# Substitutions in a nanobody modelled against 2,3-dehydroadipyl-CoA hydratase

## The starting design

The target is a bacterial 2,3-dehydroadipyl-CoA hydratase, possibly a single domain of it, and the binder is a nanobody. Every structure and outcome here is computed, and no binding has been measured.

Target sequence: MGIGTTLLFHCDLVYAGDNAAFSMPFVNLGVCPEAGSSLLAPQMLGYHRAAEALLLGEPFMAEAALEVGLVNRVVPPTECNMLTQMQAKKLAAKSLASLMETKRLLKKTHADELLARIDEEAASFGRMLGEPASKEAFTAFMEKRAPDFSRL

Starting nanobody: QVQLVESGGGLVQAGGSLRLSCAASRRLSDFYIMAWFRQAPGKEREFVAKIVVRNGLTTYGDSVKGRFTISRDNAEYLVYLQMDSLKPEDTAVYYCAAVDMSGVGRDPGADAYWGQGTQVTVSS

Backbone model:
């Protein structure tokens, strides 16, 4: 559920159950965003909702996700698989050439910027993972206590 | 109902090597971070190593860096700790740990899981 949220920014279609929760709590582990989410989250959520999700690590629910367009539809959880299969069958009936070119054009504007951002995020993430703040955040999480960053 | 089961502990002479295994009851891809901690008698539990499951990035505690290696099985159920150049001060109970991302951002430790531990004893 949580880290799976960043993968949704790379999906073309997203259908969710009304019980779905979305979370990008990288800050609570003392690291930074991954998978291009520092670029894609403001684009899809708006800056202030992205800041709440990424700086505060606050989760949000299916209703909020639908409101901002992160998900296409919210349905009862028992209906999600059937809906997804129906939409996939519709795609399979389209011209492959048309789908491929349309998707290329949809993603073209930010393709190079996204790859560069993923690389920058990965470099920052790798550095931060070994720093004292990330070690304290991870240890505190595993010990079910609040982290103490005042001694770093 | 997540279970983590460590194995591979034992008695080894200083300078020797040992490989610990942690078997998870779920696919490793269900977790965000897998880790090893250790606790020597009378001391606090100490971070040893962690691996971010999706991208394979690893981090080590200062006292083991360069000597220990965390890795995972691509069959997706096992995490290893290869311990080389062992010292008597490495004697401890070693614990496998995991973080599931579904609860991170709500309550501290809500999706944290621990194994039962395996004893490693390094004799001089």
């Amino acid at each position: 559920m949580g880290i799976g949220t960043t993968l949704l920014f790379h999906c073309d279609l997203v259908y969710a159950g009304d019980n779905a929760a979305f979370s990008m709590p990288f800050v609570n582990l003392g690291v930074c965003p991954e998978a291009g989410s520092s670029l894609l989250a403001p684009q899809m959520l708006g800056y202030h909702r992205a800041a709440e999700a990424l700086l505060l690590g606050e989760p949000f629910m299916a209703e909020a996700a639908l409101e901002v367009g992160l998900v296409n539809r919210v349905v009862p959880p028992t209906e999600c698989n059937m809906l997804t299969q129906m939409q996939a069958k519709k795609l399979a009936a389209k011209s492959l050439a048309s789908l491929m070119e349309t998707k290329r054009l949809l993603k073209k504007t930010h393709a190079d910027e996204l790859l560069a951002r993923i690389d920058e995020e990965a470099a920052s993430f790798g550095r931060m993972l070994g720093e004292p703040a990330s070690k304290e955040a991870f240890t505190a999480f595993m010990e079910k206590r609040a982290p103490d960053f005042s001694r770093l | 109902q997540v279970q983590l089961v460590e194995s591979g502990g034992g008695l080894v002479q200083a300078g020797g090597s040992l490989r610990l295994s942690c078997a998870a009851s779920r696919r490793l891809s269900d977790f965000y971070i897998m880790a090893w901690f250790r606790q020597a008698p009378g001391k606090e539990r100490e971070f040893v190593a962690k691996i971010v499951v999706r991208n394979g990035l690893t981090t080590y505690g200062d006292s083991v860096k360069g000597r220990f290696t965390i890795s995972r099985d691509n069959a997706e159920y096992l995490v290893y700790l290869q311990m080389d150049s062992l010292k008597p001060e490495d004697t401890a109970v070693y614990y496998c740990a995991a973080v599931d991302m579904s609860g991170v951002g709500r309550d501290p430790g809500a999706d944290a899981y621990w194994g039962q531990g395996t004893q490693v004893t390094v004799s001089s």

Numbering is sequential along each chain and follows no antibody scheme. The nanobody's Ile33, Ala35, Phe37, Phe47, Lys50 and Val99 gather around the target's helical Phe138, while its Phe37, Val99, Ala112 and Trp114 cover the target's Met142. CDR2 lies against the target's Phe125 and Leu129, and CDR3 reaches from the target's N-terminus to its Arg145. Salt bridges join nanobody Arg54 to target Glu34 and nanobody Asp62 to target Lys135.

Each variant is made from, and compared with, the best design so far, called the incumbent. All substitutions are in the nanobody.

## Leu57 to Met and Ala112 to Ile

This variant scores far below the starting design. Leu57 in CDR2 rests on the target's Phe125, and Ala112 in CDR3 on its Met142. With flexible methionine and bulkier isoleucine, no reliable pose emerges, so contacts cannot explain the loss.

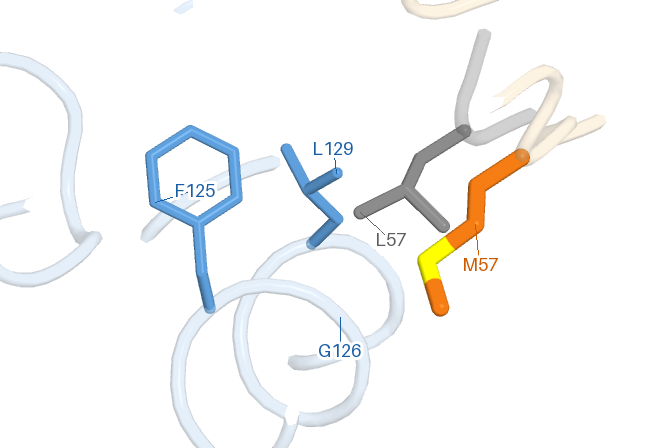
Leu57 to Met near target Phe125, Gly126 and Leu129, with the old side chain gray, the new one orange and target residues blue. Here and below, any dashes link polar atoms that lie close in one sampled model; the description keeps to bonds found in a majority of the models.

## Arg54 to Trp and Ala112 to Val

The pair scores level with the incumbent, which stays. In CDR2, Trp54 trades the salt bridge for packing against the target's Ile3, Phe26, Glu34 and Phe125, while Val112 keeps the contact with Met142. The added burial may offset the lost polar bonds, which include one from nanobody Lys50 to target Ser134.

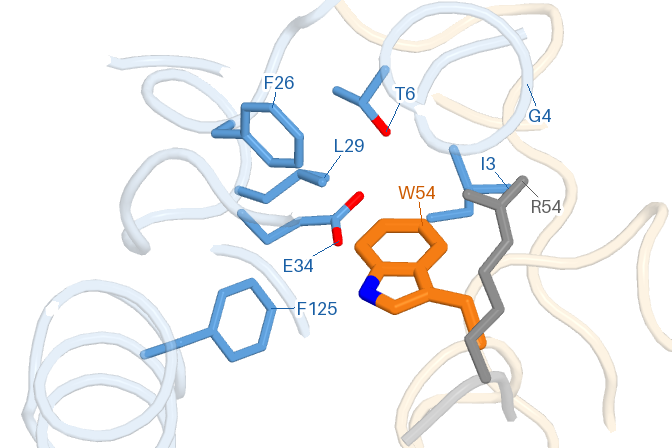
Arg54 to Trp among target Ile3, Phe26, Glu34 and Phe125.

## Gly103 to Ser and Asp111 to Lys

These CDR3 substitutions give a better predicted binder, which becomes the incumbent. Neither original residue has a steady contact, whereas Ser103 grazes the target's Gly4, Thr5 and Ala21, and Lys111 its Phe141.

The pose shifts: nanobody Tyr32 gains packing and a hydrogen bond with target Glu34, and nanobody Leu57 moves from Phe125 to Leu129. Since the new side chains touch so lightly, the benefit may come from this reseating, though neither substitution can be credited alone.

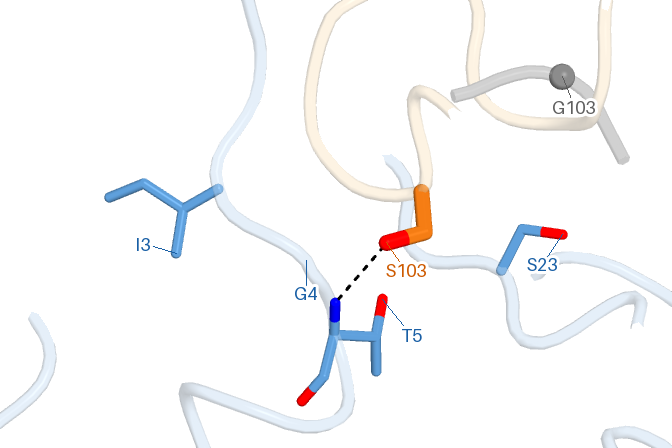
Gly103 to Ser near target Gly4, Thr5 and Ser23, with the old binder laid onto the new pose.

## Leu57 to Tyr and Val104 to Thr

The outcome is essentially unchanged, and neither substitution is kept. Tyr57 extends the CDR2 contact from the target's Leu129 to Phe125 and Gly126, while Thr104 in CDR3, like the similarly shaped valine, only brushes target Ala21. Nanobody Val99 loses target Met142, perhaps cancelling any gain.

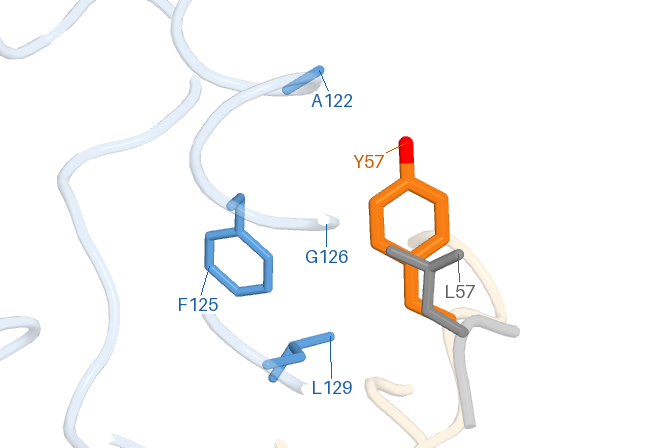
Leu57 to Tyr beside target Phe125, Gly126 and Leu129.

## Val104 to Tyr and Ala112 to Phe

With these two rings in CDR3, the variant is a much poorer predicted binder. Tyr104 settles on the target's Ala20, and Phe112 leaves Met142 for Leu29, Phe138 and Phe141. Nanobody Phe47 loses target Phe138 and Val52 loses Phe125, suggesting that the extra bulk disturbs existing packing.

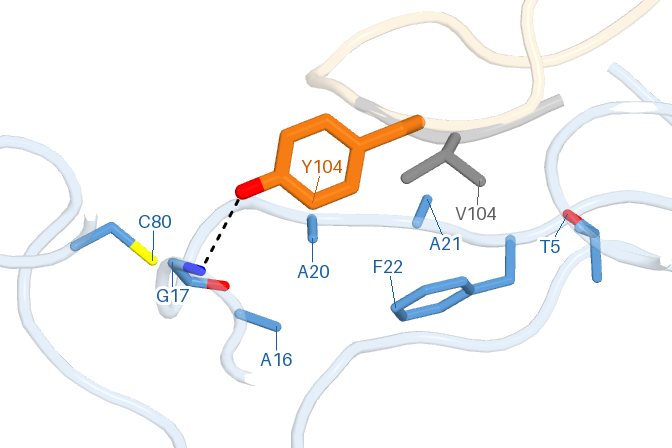
Val104 to Tyr near target Ala20, Ala21 and Phe22.

## Arg106 to Asn and Gly109 to Ala

The variant scores well below the incumbent. In CDR3, Arg106 only skims the target's Asn19, and Gly109 its Ser23 and Pro25, yet replacing them leaves no dependable pose. The loop may need the charge or glycine's backbone freedom.

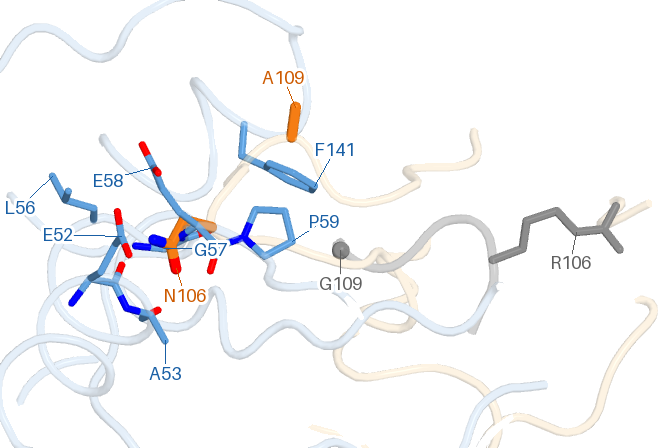
Arg106 to Asn and Gly109 to Ala near target Glu58, Pro59 and Phe141, with the variant laid onto the earlier pose.

## Ser102 to Trp and Ala112 to Val

A far poorer predicted binder results. Ser102 in CDR3 lightly touches the target's Gly2 and Ala112 lies on its Met142, but the variant cannot be placed with confidence. Val112 was tolerated alongside Trp54, which casts suspicion on the large Trp102, although that was before the pose shifted.

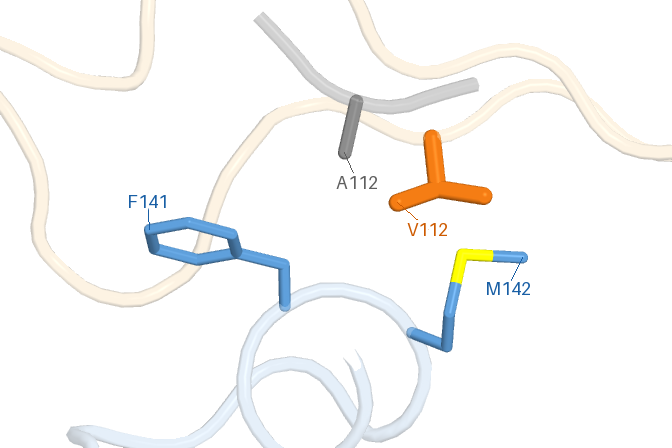
Ala112 to Val beside target Phe141 and Met142.

## Arg54 to Ser and Met101 to Phe

This combination scores below the incumbent. Ser54 gives up the salt bridge to target Glu34 and, unlike tryptophan, offers no steady contact in exchange. In CDR3, Phe101 keeps the target's Pro25 and Phe26 but swaps Leu29 for Met24. Either change could account for the decline.

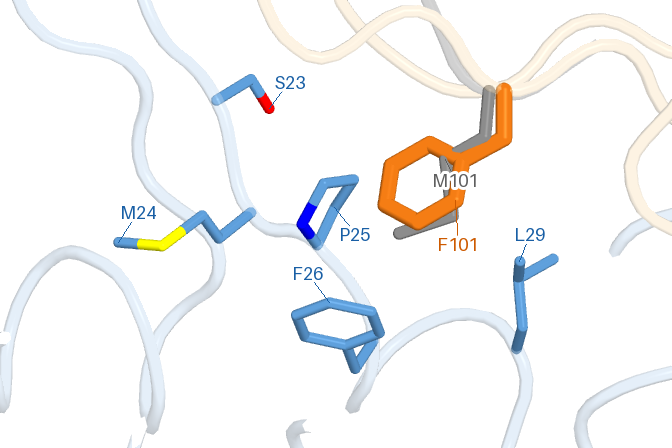
Met101 to Phe among target Met24, Pro25, Phe26 and Leu29.

## Pro108 to Val and Ala110 to Leu

The variant scores above the incumbent and replaces it. In CDR3, Val108 retains proline's contacts with target Ala21 and Ser23 but releases Phe22 and Pro59. Where Ala110 meets only the target's Phe141, leucine also reaches Pro25, Asn28 and Leu29.

Nanobody Ala112 gains target Phe141, while Val99 loses Leu29 and Met142. Leucine filling a largely hydrophobic space is a plausible explanation, but removing proline's backbone constraint may also contribute.

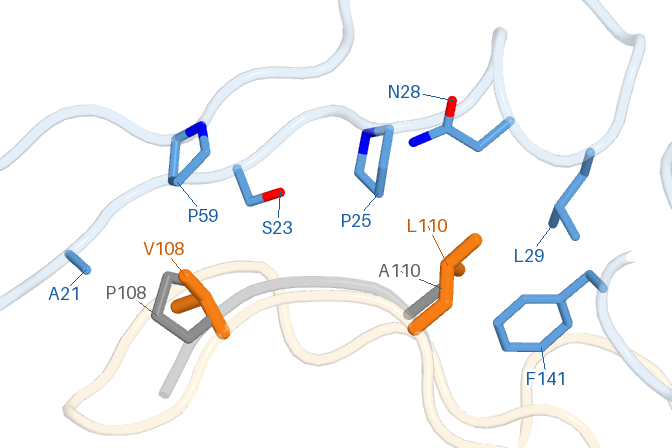
Pro108 to Val and Ala110 to Leu near target Ala21, Ser23, Pro25, Leu29 and Phe141.

## Met101 to Phe and Gly105 to Asn

Together these make a poorer predicted binder. Phe101 exchanges the target's Phe26 for Met1. Asn105 hydrogen-bonds to target Asn19 in place of glycine's backbone bond to Ala21, and nanobody Ser103 loses its bonds to target Thr5 and Ser23. One new hydrogen bond apparently fails to compensate for the disrupted CDR3 network.

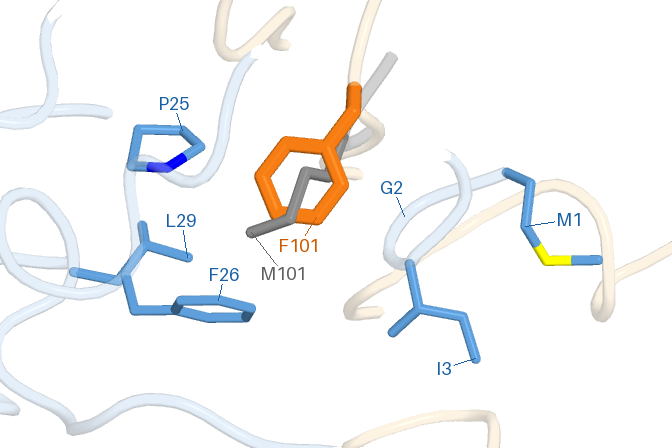
Met101 to Phe near target Met1, Gly2, Pro25 and Phe26.

## Met101 to Phe and Ala112 to Asn

The design scores below the incumbent. Asn112 preserves packing on the target's Phe141 and Met142 and adds hydrogen bonds to their backbone. However, Phe101 keeps only Pro25, losing Gly2 and Phe26, and nanobody Leu110 loses target Asn28. All three Phe101 variants fall short, suggesting that flexible methionine fits better, though the substitution is never tested alone.

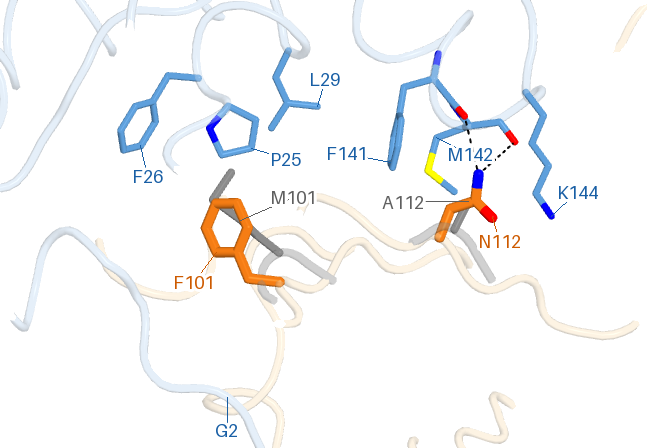
Met101 to Phe and Ala112 to Asn near target Pro25, Phe26, Phe141 and Met142.

## Ile33 to Leu and Leu57 to Phe

Here the nanobody is a poorer predicted binder. Leu33 in CDR1 still meets the target's Phe138, but Val99 no longer does, and Phe57 moves from target Leu129 to Phe125 and Gly126. Since a ring at 57 was tolerated in the tyrosine variant, altered packing around Phe138 may be the cause.

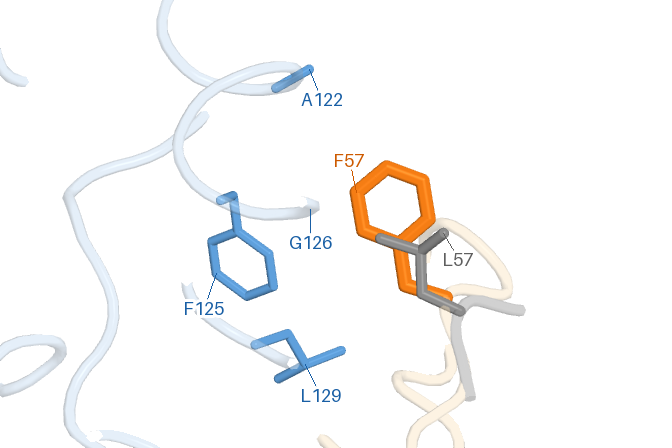
Leu57 to Phe beside target Phe125, Gly126 and Leu129.

## Ala35 to Val and Thr59 to Tyr

This pair scores far below the incumbent. Val35 in CDR1 stays on the target's Phe138, and Tyr59 in CDR2 keeps Gly130 while adding Leu129 and a hydrogen bond to the Gly126 backbone. Yet nanobody Phe47 and Lys50 both lose Phe138, and Val52 loses Phe125, as though the larger side chains prop the interface apart.

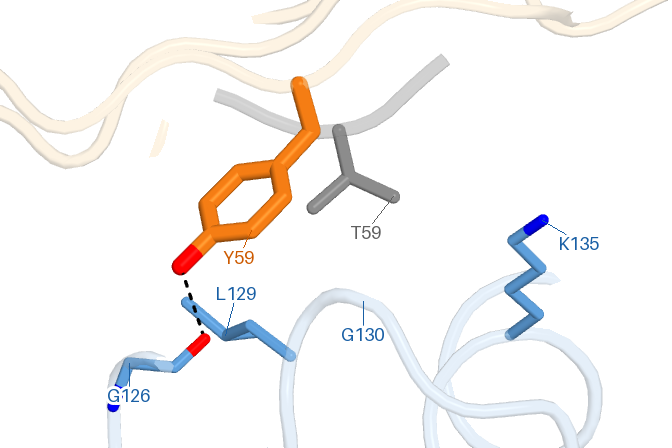
Thr59 to Tyr near target Gly126, Leu129 and Gly130.

## Val52 to Ile and Tyr113 to Asp

The variant is a much poorer predicted binder. It adopts a different pose, in which Ile52 in CDR2 keeps the target's Leu129 but not Phe125. In CDR3, Asp113 loses tyrosine's faint contact with target Met142. These small losses do not readily explain so large a drop.

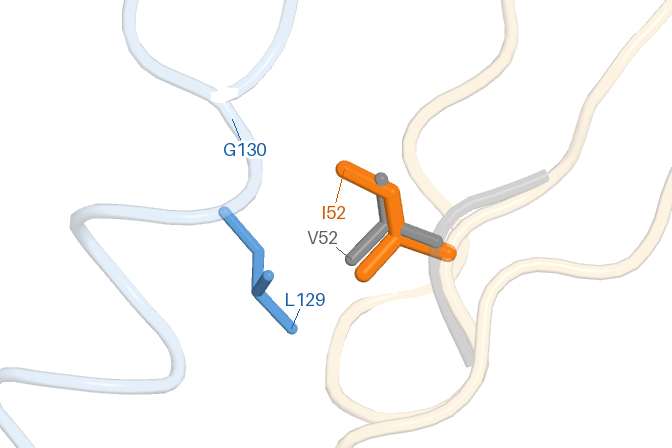
Val52 to Ile near target Leu129 and Gly130, with the old binder laid onto the new pose.

## Val104 to Tyr and Val108 to Met

Enlarging both CDR3 valines leaves the design scoring below the incumbent. Val104 by now nestles against the target's Gly4, Thr5 and Phe22, whereas tyrosine again lies on Ala20, suggesting that it is too large for that niche. Met108 keeps target Ala21 but trades Ser23 for Pro59.

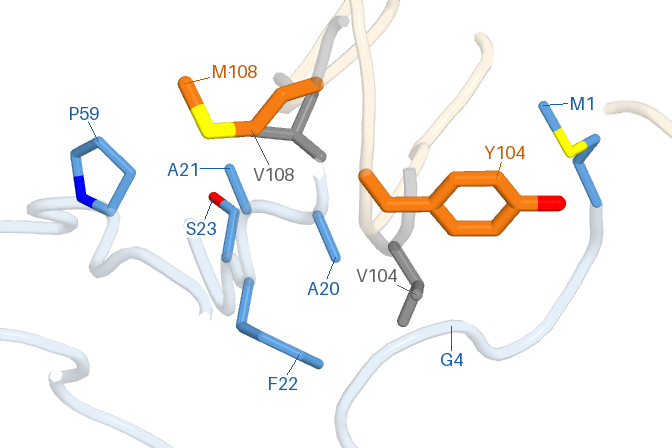
Val104 to Tyr and Val108 to Met near target Ala20, Ala21, Phe22 and Pro59.

## Tyr32 to Phe and Gly105 to Met

The result scores far below the incumbent and has no trustworthy pose. In CDR1, phenylalanine lacks the hydroxyl with which Tyr32 can bond to target Glu34. In CDR3, methionine may hinder the backbone bond from Gly105 to target Ala21. Their effects cannot be separated.

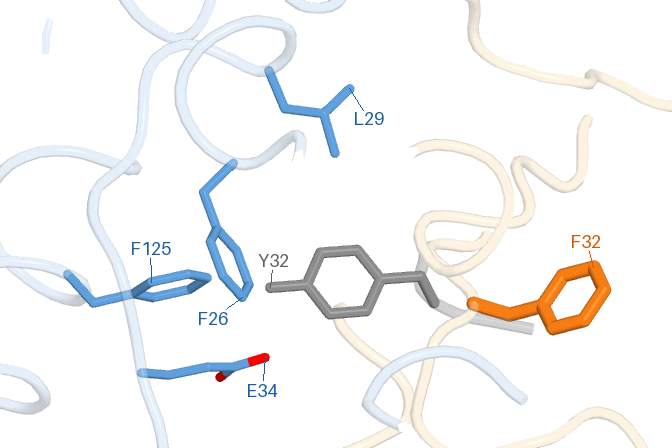
Tyr32 to Phe near target Leu29 and Glu34, with the variant laid onto the earlier pose.

## The best design and what the target favors

The overall best carries Gly103 to Ser, Asp111 to Lys, Pro108 to Val and Ala110 to Leu. It scores far above the start, and its interface is confidently predicted.

Final nanobody: QVQLVESGGGLVQAGGSLRLSCAASRRLSDFYIMAWFRQAPGKEREFVAKIVVRNGLTTYGDSVKGRFTISRDNAEYLVYLQMDSLKPEDTAVYYCAAVDMSSVGRDVGLKAYWGQGTQVTVSS

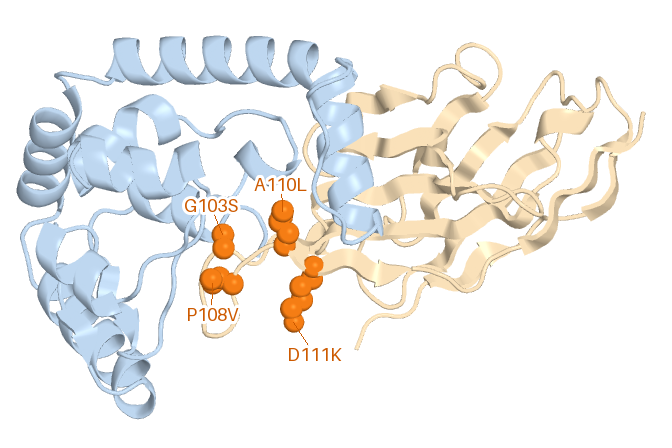
The final complex, with the target pale blue, the nanobody pale orange and side chains that differ from the start as orange spheres.

The predictions favor close hydrophobic packing around the target's Phe138, Phe141 and Met142, supplied by nanobody Ile33, Val99, small Ala35 and Ala112, and the framework aromatics Phe37, Phe47 and Trp114. In CDR2, compact Val52, Leu57 and Thr59 suit the target's Phe125, Leu129 and Gly130. Nanobody Tyr32 and Arg54 provide polar partners for target Glu34, and Asp62 does so for Lys135.

In CDR3, the models favor leucine at 110 between the target's Leu29 and Phe141, flexible methionine at 101, and compact valines at 104 and 108. Small Ser103 and Gly105 hydrogen-bond to the target's backbone near its N-terminus and Ala21.

With substitutions tested only in pairs, the cautions are inferences. The predictions discourage crowding the target's Phe138, placing rings at nanobody positions 101, 102, 104 or 112, replacing Gly105 or Gly109, and removing a bond to target Glu34 without compensation. New contacts appear to help little when they displace established ones.